The target is an HTH luxR-type domain-containing protein from Luteolibacter.

Target sequence: MNRKREILMEGLCRLIDAQAWLWAAAPSLIPGRQPVYFYHQLGGLGPEQLPAYLKAVEHPDTGEMTLPFIMELQNEKTHLTRRRQQIIPDERFQTSPASKLWEEAGLGPLILSFRPLDRGAISSVGIYRHLDKPQFTQRESKIVHVLLTEVDWLHVDGLPVEESRSLPALSPRCRMVFTQLLHGRSRKQIAADLGLSVHTVNDYVKTLFSHFTVRSTPELLARFRVGDGRDTP

Starting minibinder sequence: MSKELKKELKELAKLLKKAGGKIEPKDVIKFIEEMSENESDPGDKKTLDSIIEILKVFAEYSGGKSFGIVKFLEAIAE

Predicted structure:
Amino acid sequence: MNRKREILMEGLCRLIDAQAWLWAAAPSLIPGRQPVYFYHQLGGLGPEQLPAYLKAVEHPDTGEMTLPFIMELQNEKTHLTRRRQQIIPDERFQTSPASKLWEEAGLGPLILSFRPLDRGAISSVGIYRHLDKPQFTQRESKIVHVLLTEVDWLHVDGLPVEESRSLPALSPRCRMVFTQLLHGRSRKQIAADLGLSVHTVNDYVKTLFSHFTVRSTPELLARFRVGDGRDTP
Amino acid sequence: MSKELKKELKELAKLLKKAGGKIEPKDVIKFIEEMSENESDPGDKKTLDSIIEILKVFAEYSGGKSFGIVKFLEAIAE
Repeated sequence: MNRKREILMEGLCRLIDAQAWLWAAAPSLIPGRQPVYFYHQLGGLGPEQLPAYLKAVEHPDTGEMTLPFIMELQNEKTHLTRRRQQIIPDERFQTSPASKLWEEAGLGPLILSFRPLDRGAISSVGIYRHLDKPQFTQRESKIVHVLLTEVDWLHVDGLPVEESRSLPALSPRCRMVFTQLLHGRSRKQIAADLGLSVHTVNDYVKTLFSHFTVRSTPELLARFRVGDGRDTP
Repeated sequence: MSKELKKELKELAKLLKKAGGKIEPKDVIKFIEEMSENESDPGDKKTLDSIIEILKVFAEYSGGKSFGIVKFLEAIAE
């Protein structure tokens, strides 16, 4: 299920010389406010990049720097694709307290491609290049836009229908724990991968159980019906 | 991507556009696979192979969906 998104995004990244990709869904666009993302999948990050990425994406100013794009999406109400330099000036990014965190993650050039979904929800794709590489060109951004506009299933596949309509909010870190559980990772593996204690991971797991009104990891998995690759035809 | 490959992809997009969507995605993929097999430049071969990979996923899941291969190839060849 999520494998077809992964294969397509890996191919796209190779085509445009991008390193990494993120997909996430948010419950609504609220004018003047950051989206709150409830599910995500990512690829192309090394083990040491993932903790730094989480610090960078959770930084409040990362959200603030994205707001002009969110406001544009709210106004246009259509699938939009923009390079970071189209959203905010280079100077704004370079002077941001978040920019050092993005540098620590080894990421720089960025394309955002967001699509409005039903009931004000959004599908959000981020595509990243290594910080030492040139900014994405208009041509590269157009390739992304055309492909992602034409692949409707990418934006909704694997989402529970009810959660996409009445969405509860999860922090980026909580969502990463959620995604790792759905992929069959143990709490110890998640802790190691995210640079967290097992105790902290367990706290996130408790939050997930409360959030989705479930009592166990098997119940959580059953509700979202995420394949682990063993039942793939 | 070389100027030669851009020209070839642009010509392919024109042919597909003239066909009005009557060419099956599997046949477009096969044509690009032949281009890749005959390609000697490693960078151009990587580009063609990436396109093939994307189109295979798109074709597998394209039942009832909008056809966008022409627009995709046009964007790449720009």

All structures and binding effects here are model predictions, and experiments might show something different.

Is p.Phe72Leu predicted to disrupt the binder's association with the target? Yes, association is disrupted. In helix 4, Phe72 rests against target Leu15 and Leu147, whereas leucine reaches only Leu147, probably leaving this hydrophobic patch less well covered. The starting design remains the parent sequence, the best so far and the basis of the next variant.

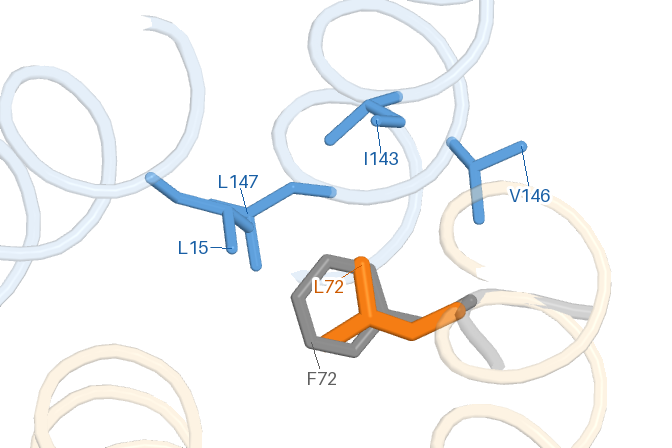
Substitution p.Phe72Leu near target Leu15 and Leu147, with the old side chain gray, the new one orange and target residues blue. Only one of the repeated predictions is pictured each time, with dashes for its possible hydrogen bonds; the discussion ignores those that don't recur across predictions.

Is the interaction likely to be reinforced by p.Ser50Asn? No, it is likely undermined. Ser50, in helix 3, lies against target Leu15, and asparagine touches Arg14 as well. The added contact does not explain the loss, though a larger polar group may sit poorly beside leucine. Ser50 stays.

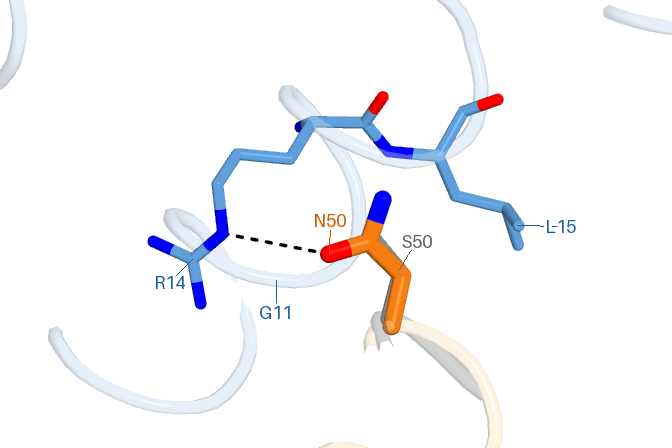
Substitution p.Ser50Asn near target Arg14 and Leu15.

Will p.Gly68Thr let the binder engage the target more strongly? No, predicted binding is about as strong. The loop glycine only grazes target Glu150, while threonine leans on it and forms a hydrogen bond. Binder Ser62 also gains a hydrogen bond to target Trp153. These bonds may merely replace ones to water, and Gly68 is kept.

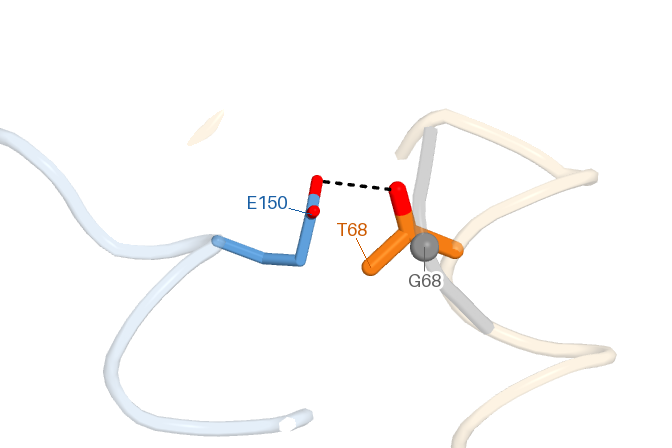
Substitution p.Gly68Thr near target Glu150.

Relative to the parent sequence, would p.Glu53Asn with p.Lys65Arg be expected to raise or lower binding? Lower it, most likely. Glu53, in helix 3, forms a salt bridge with target Arg14, which neutral asparagine hardly reaches. Loop position 65 has no lasting target contact either way. The lost bridge is the likelier cause, though the substitutions are not separated. Neither is kept.

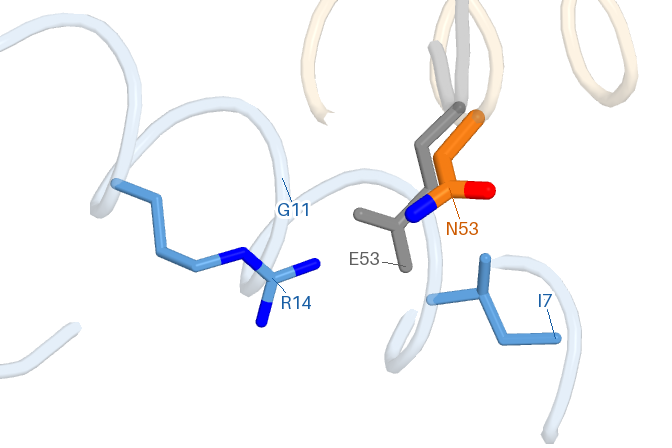
Substitution p.Glu53Asn near target Ile7 and Arg14.

Does p.Glu53Lys disrupt the modelled association? Yes, it does. The variant has no reliable bound arrangement, so its contacts cannot be read. Replacing the acidic partner of target Arg14 with a positive side chain plausibly turns attraction into repulsion. Glu53 stays.

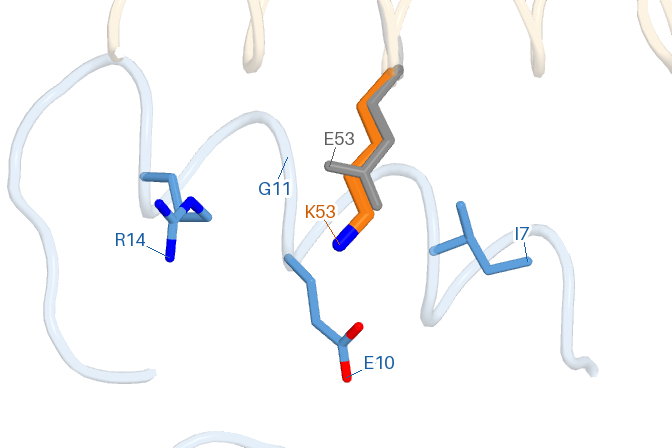
Substitution p.Glu53Lys near target Glu10 and Arg14.

Are p.Ile51Leu and p.Phe72Met together likely to reinforce the interaction? No, they likely undermine it. Position 51, in helix 3, loses its faint touch on target Leu15, and Met72 keeps Leu147 but also loses Leu15. Thinner coverage of that leucine may outweigh any relief as binder Lys6 parts from like-charged target Arg139. Both substitutions are dropped.

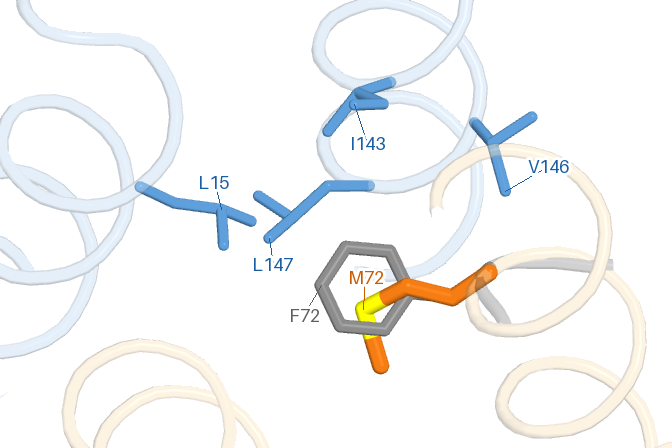
Substitution p.Phe72Met near target Leu15 and Leu147.

Will p.Lys65Ile with p.Ala75Trp let the binder engage more strongly? No, far less strongly, the model predicts. Lys65 has no stable target contact, but Ala75, in helix 4, nestles against target Lys142 and Ile143. The variant cannot be placed with confidence. Tryptophan may be too bulky here, though either substitution could contribute. The parent sequence stands.

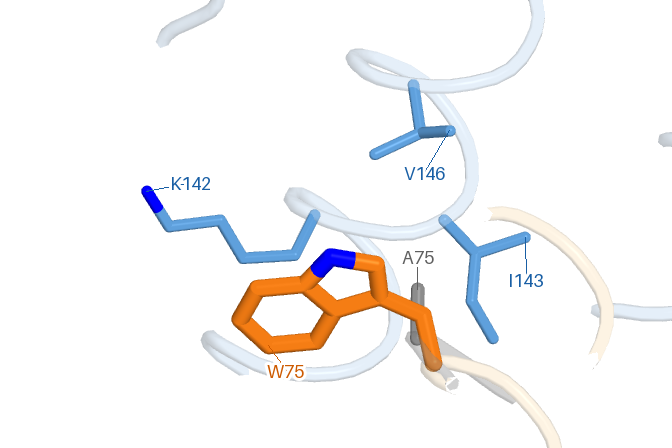
Substitution p.Ala75Trp near target Lys142, Ile143 and Val146.

Would p.Phe72Leu with p.Ile76Val be expected to raise or lower binding? Neither; it would likely stay about the same. Leu72 only brushes target Ile143, Val146 and Leu147. In helix 4, Val76 preserves isoleucine's contacts with target Leu15 and Ile143 and its backbone hydrogen bond to Arg139. Binder Ser50 now meets target Arg14, and binder Lys6 leaves Arg139. Since p.Phe72Leu alone fares worse, valine appears to compensate, but the pair is not adopted.

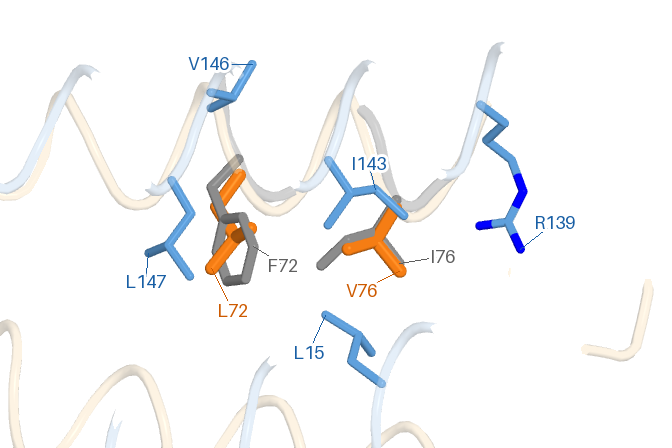
Substitutions p.Phe72Leu and p.Ile76Val near target Leu15, Arg139, Ile143 and Leu147.

Is p.Ile54Arg predicted to disrupt association? Yes, severely. Ile54, in helix 3, fits against target Gly11 and Leu147, and no dependable complex emerges with arginine. A long, charged side chain probably cannot be buried in this tight, nonpolar spot. Ile54 stays.

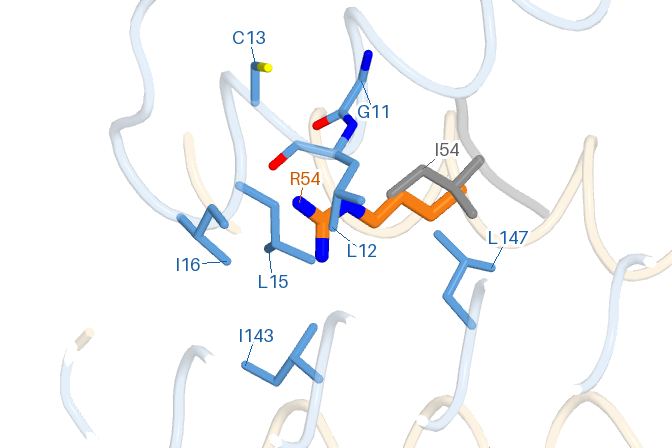
Substitution p.Ile54Arg, overlaid on the parent sequence's pose, near target Gly11, Leu15 and Leu147.

Is the interaction likely to be reinforced by p.Phe31Tyr with p.Ser62Glu? Yes, it is likely reinforced. Position 31, in helix 2, has no persistent target contact before or after. Ser62, in helix 3, has none either, but the longer glutamate lies against target Trp153. That contact may explain the gain, although Tyr31 could help through the binder's fold. This variant becomes the parent sequence.

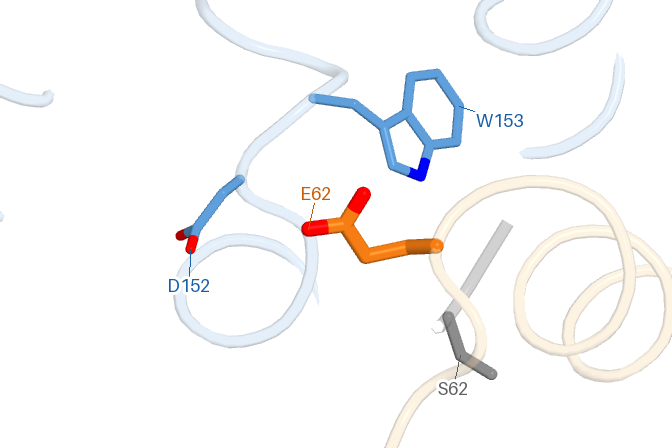
Substitution p.Ser62Glu near target Asp152 and Trp153.

Will p.Lys46Leu with p.Ile76Ala let the binder engage more strongly? No, predicted binding is much weaker. Position 46, in helix 3, skims target Arg14 either way. Ala76 retains the backbone bond to target Arg139 but loses Leu15 and Ile143. That lost hydrophobic contact is the likelier cause, even though binder Ser50 picks up Arg14. Neither substitution is kept.

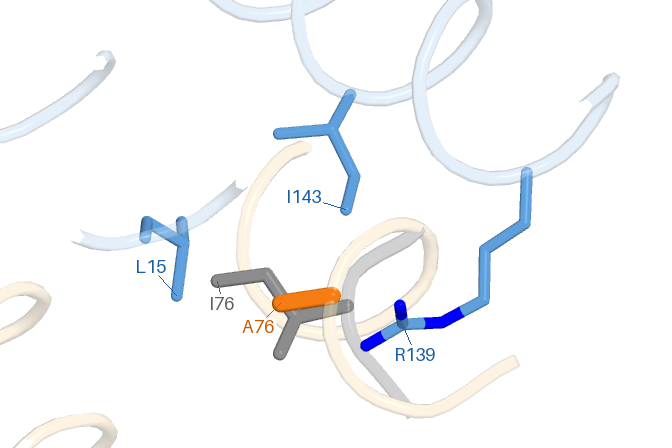
Substitution p.Ile76Ala near target Leu15, Arg139 and Ile143.

Would p.Glu53Trp with p.Ile54Tyr be expected to raise or lower binding? Lower it sharply, most likely. The pair removes the charge partner of target Arg14 and puts a large ring where isoleucine meets target Gly11 and Leu147. No trustworthy placement results. Lost attraction, crowding or both could be responsible, and the parent sequence is retained.

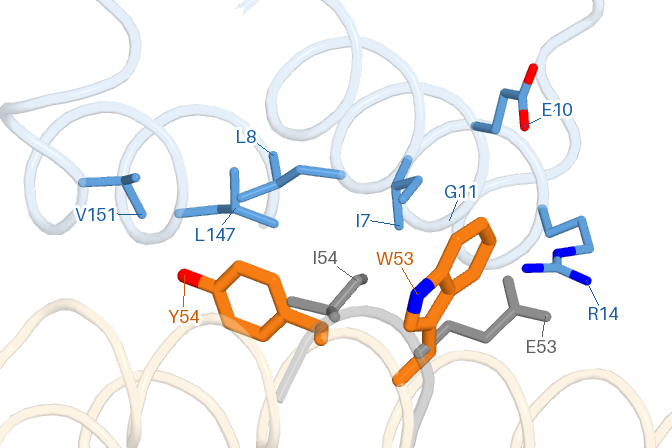
Substitutions p.Glu53Trp and p.Ile54Tyr near target Gly11, Arg14 and Leu147.

Does p.Ile76Val with p.Glu78Ser disrupt the modelled association? No, association is promoted. Val76 again holds target Leu15, Ile143 and Arg139. The terminal residue trades glutamate's salt bridge with target Lys142 for a backbone hydrogen bond to Arg139, while binder Ala75 settles against Lys142. The smaller side chains may seat this end more snugly, though neither can be credited alone. Both enter the parent sequence.

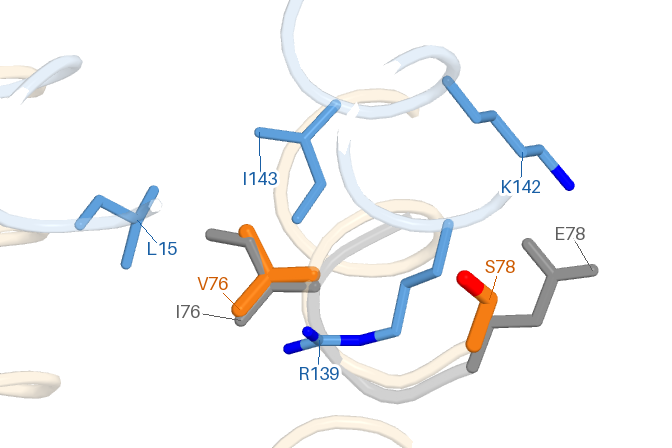
Substitutions p.Ile76Val and p.Glu78Ser near target Leu15, Arg139, Lys142 and Ile143.

Is p.Phe58Arg likely to reinforce the interaction? Yes, reinforcement is predicted. Phe58, in helix 3, contacts target Leu147, Glu150 and Val151. Arginine gives up Leu147, lies along Leu8 and Val151, and forms a salt bridge with Glu150. It probably suits this mixed surface by combining a nonpolar stem with a charged tip. Binder Glu53 also meets target Ile7 and nears like-charged Glu10. Arg58 joins the parent sequence.

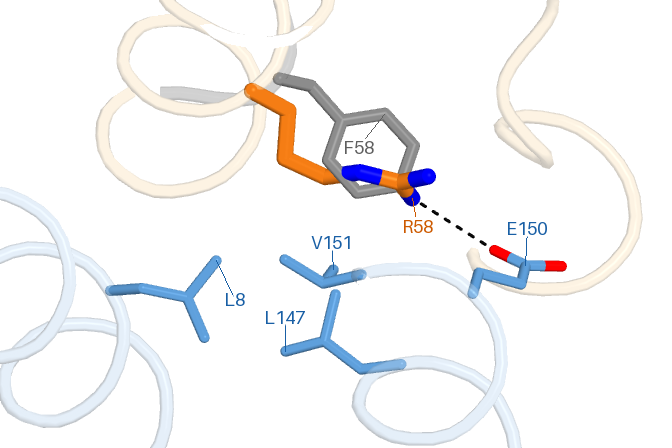
Substitution p.Phe58Arg near target Leu8, Leu147, Glu150 and Val151.

Will p.Glu53Arg with p.Val76Ala let the binder engage more strongly? No, less strongly, by prediction. Arg53 keeps target Ile7, adds Gly11 and bridges to Glu10 instead of Arg14. Ala76 again loses target Leu15 and Ile143 while keeping its backbone bond. The smaller residue may cost more than the new bridge offers, but their effects are not separated. Neither is kept.

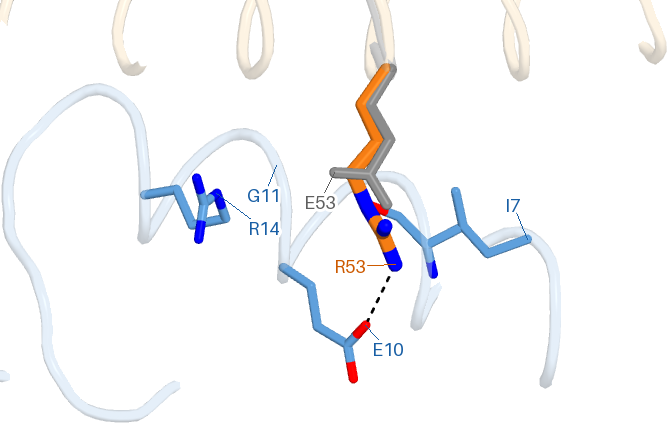
Substitution p.Glu53Arg near target Ile7, Glu10, Gly11 and Arg14.

The best design carries p.Phe31Tyr, p.Phe58Arg, p.Ser62Glu, p.Ile76Val and p.Glu78Ser. It has a confidently modelled interface and is predicted to bind far better than the start.

Final sequence: MSKELKKELKELAKLLKKAGGKIEPKDVIKYIEEMSENESDPGDKKTLDSIIEILKVRAEYEGGKSFGIVKFLEAVAS

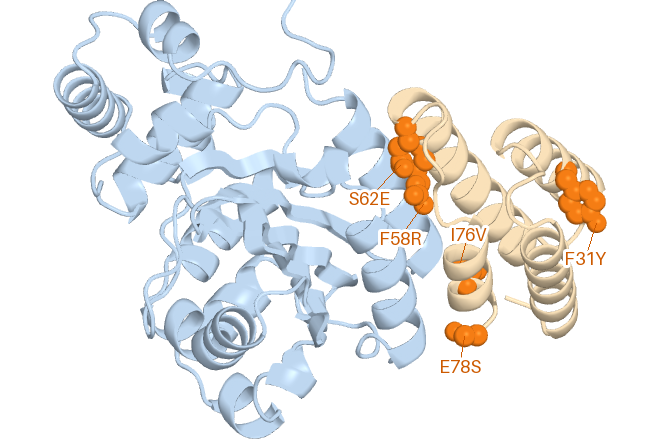
The final complex, with the target pale blue, the binder pale orange and side chains that differ from the start as orange spheres.

The predictions favor a hydrophobic center built from binder helices 3 and 4: Ile54 against target Gly11 and Leu147, Phe72 across Leu15 and Leu147, and valine or isoleucine at 76 against Leu15 and Ile143. Binder Val57 and Tyr61, never varied, cover the target's N-terminal helix. Around this center, they favor Glu53 for target Arg14, Arg58 for target Glu150 and small residues at binder positions 50 and 75. Binder Glu62 beside target Trp153 and Ser78 beside target Arg139 are supported only as members of pairs.

They disfavor lysine at binder position 53, arginine at 54, asparagine at 50 and leucine alone at 72. On evidence from paired substitutions, they also argue against large rings at 53, 54 or 75 and alanine at 76.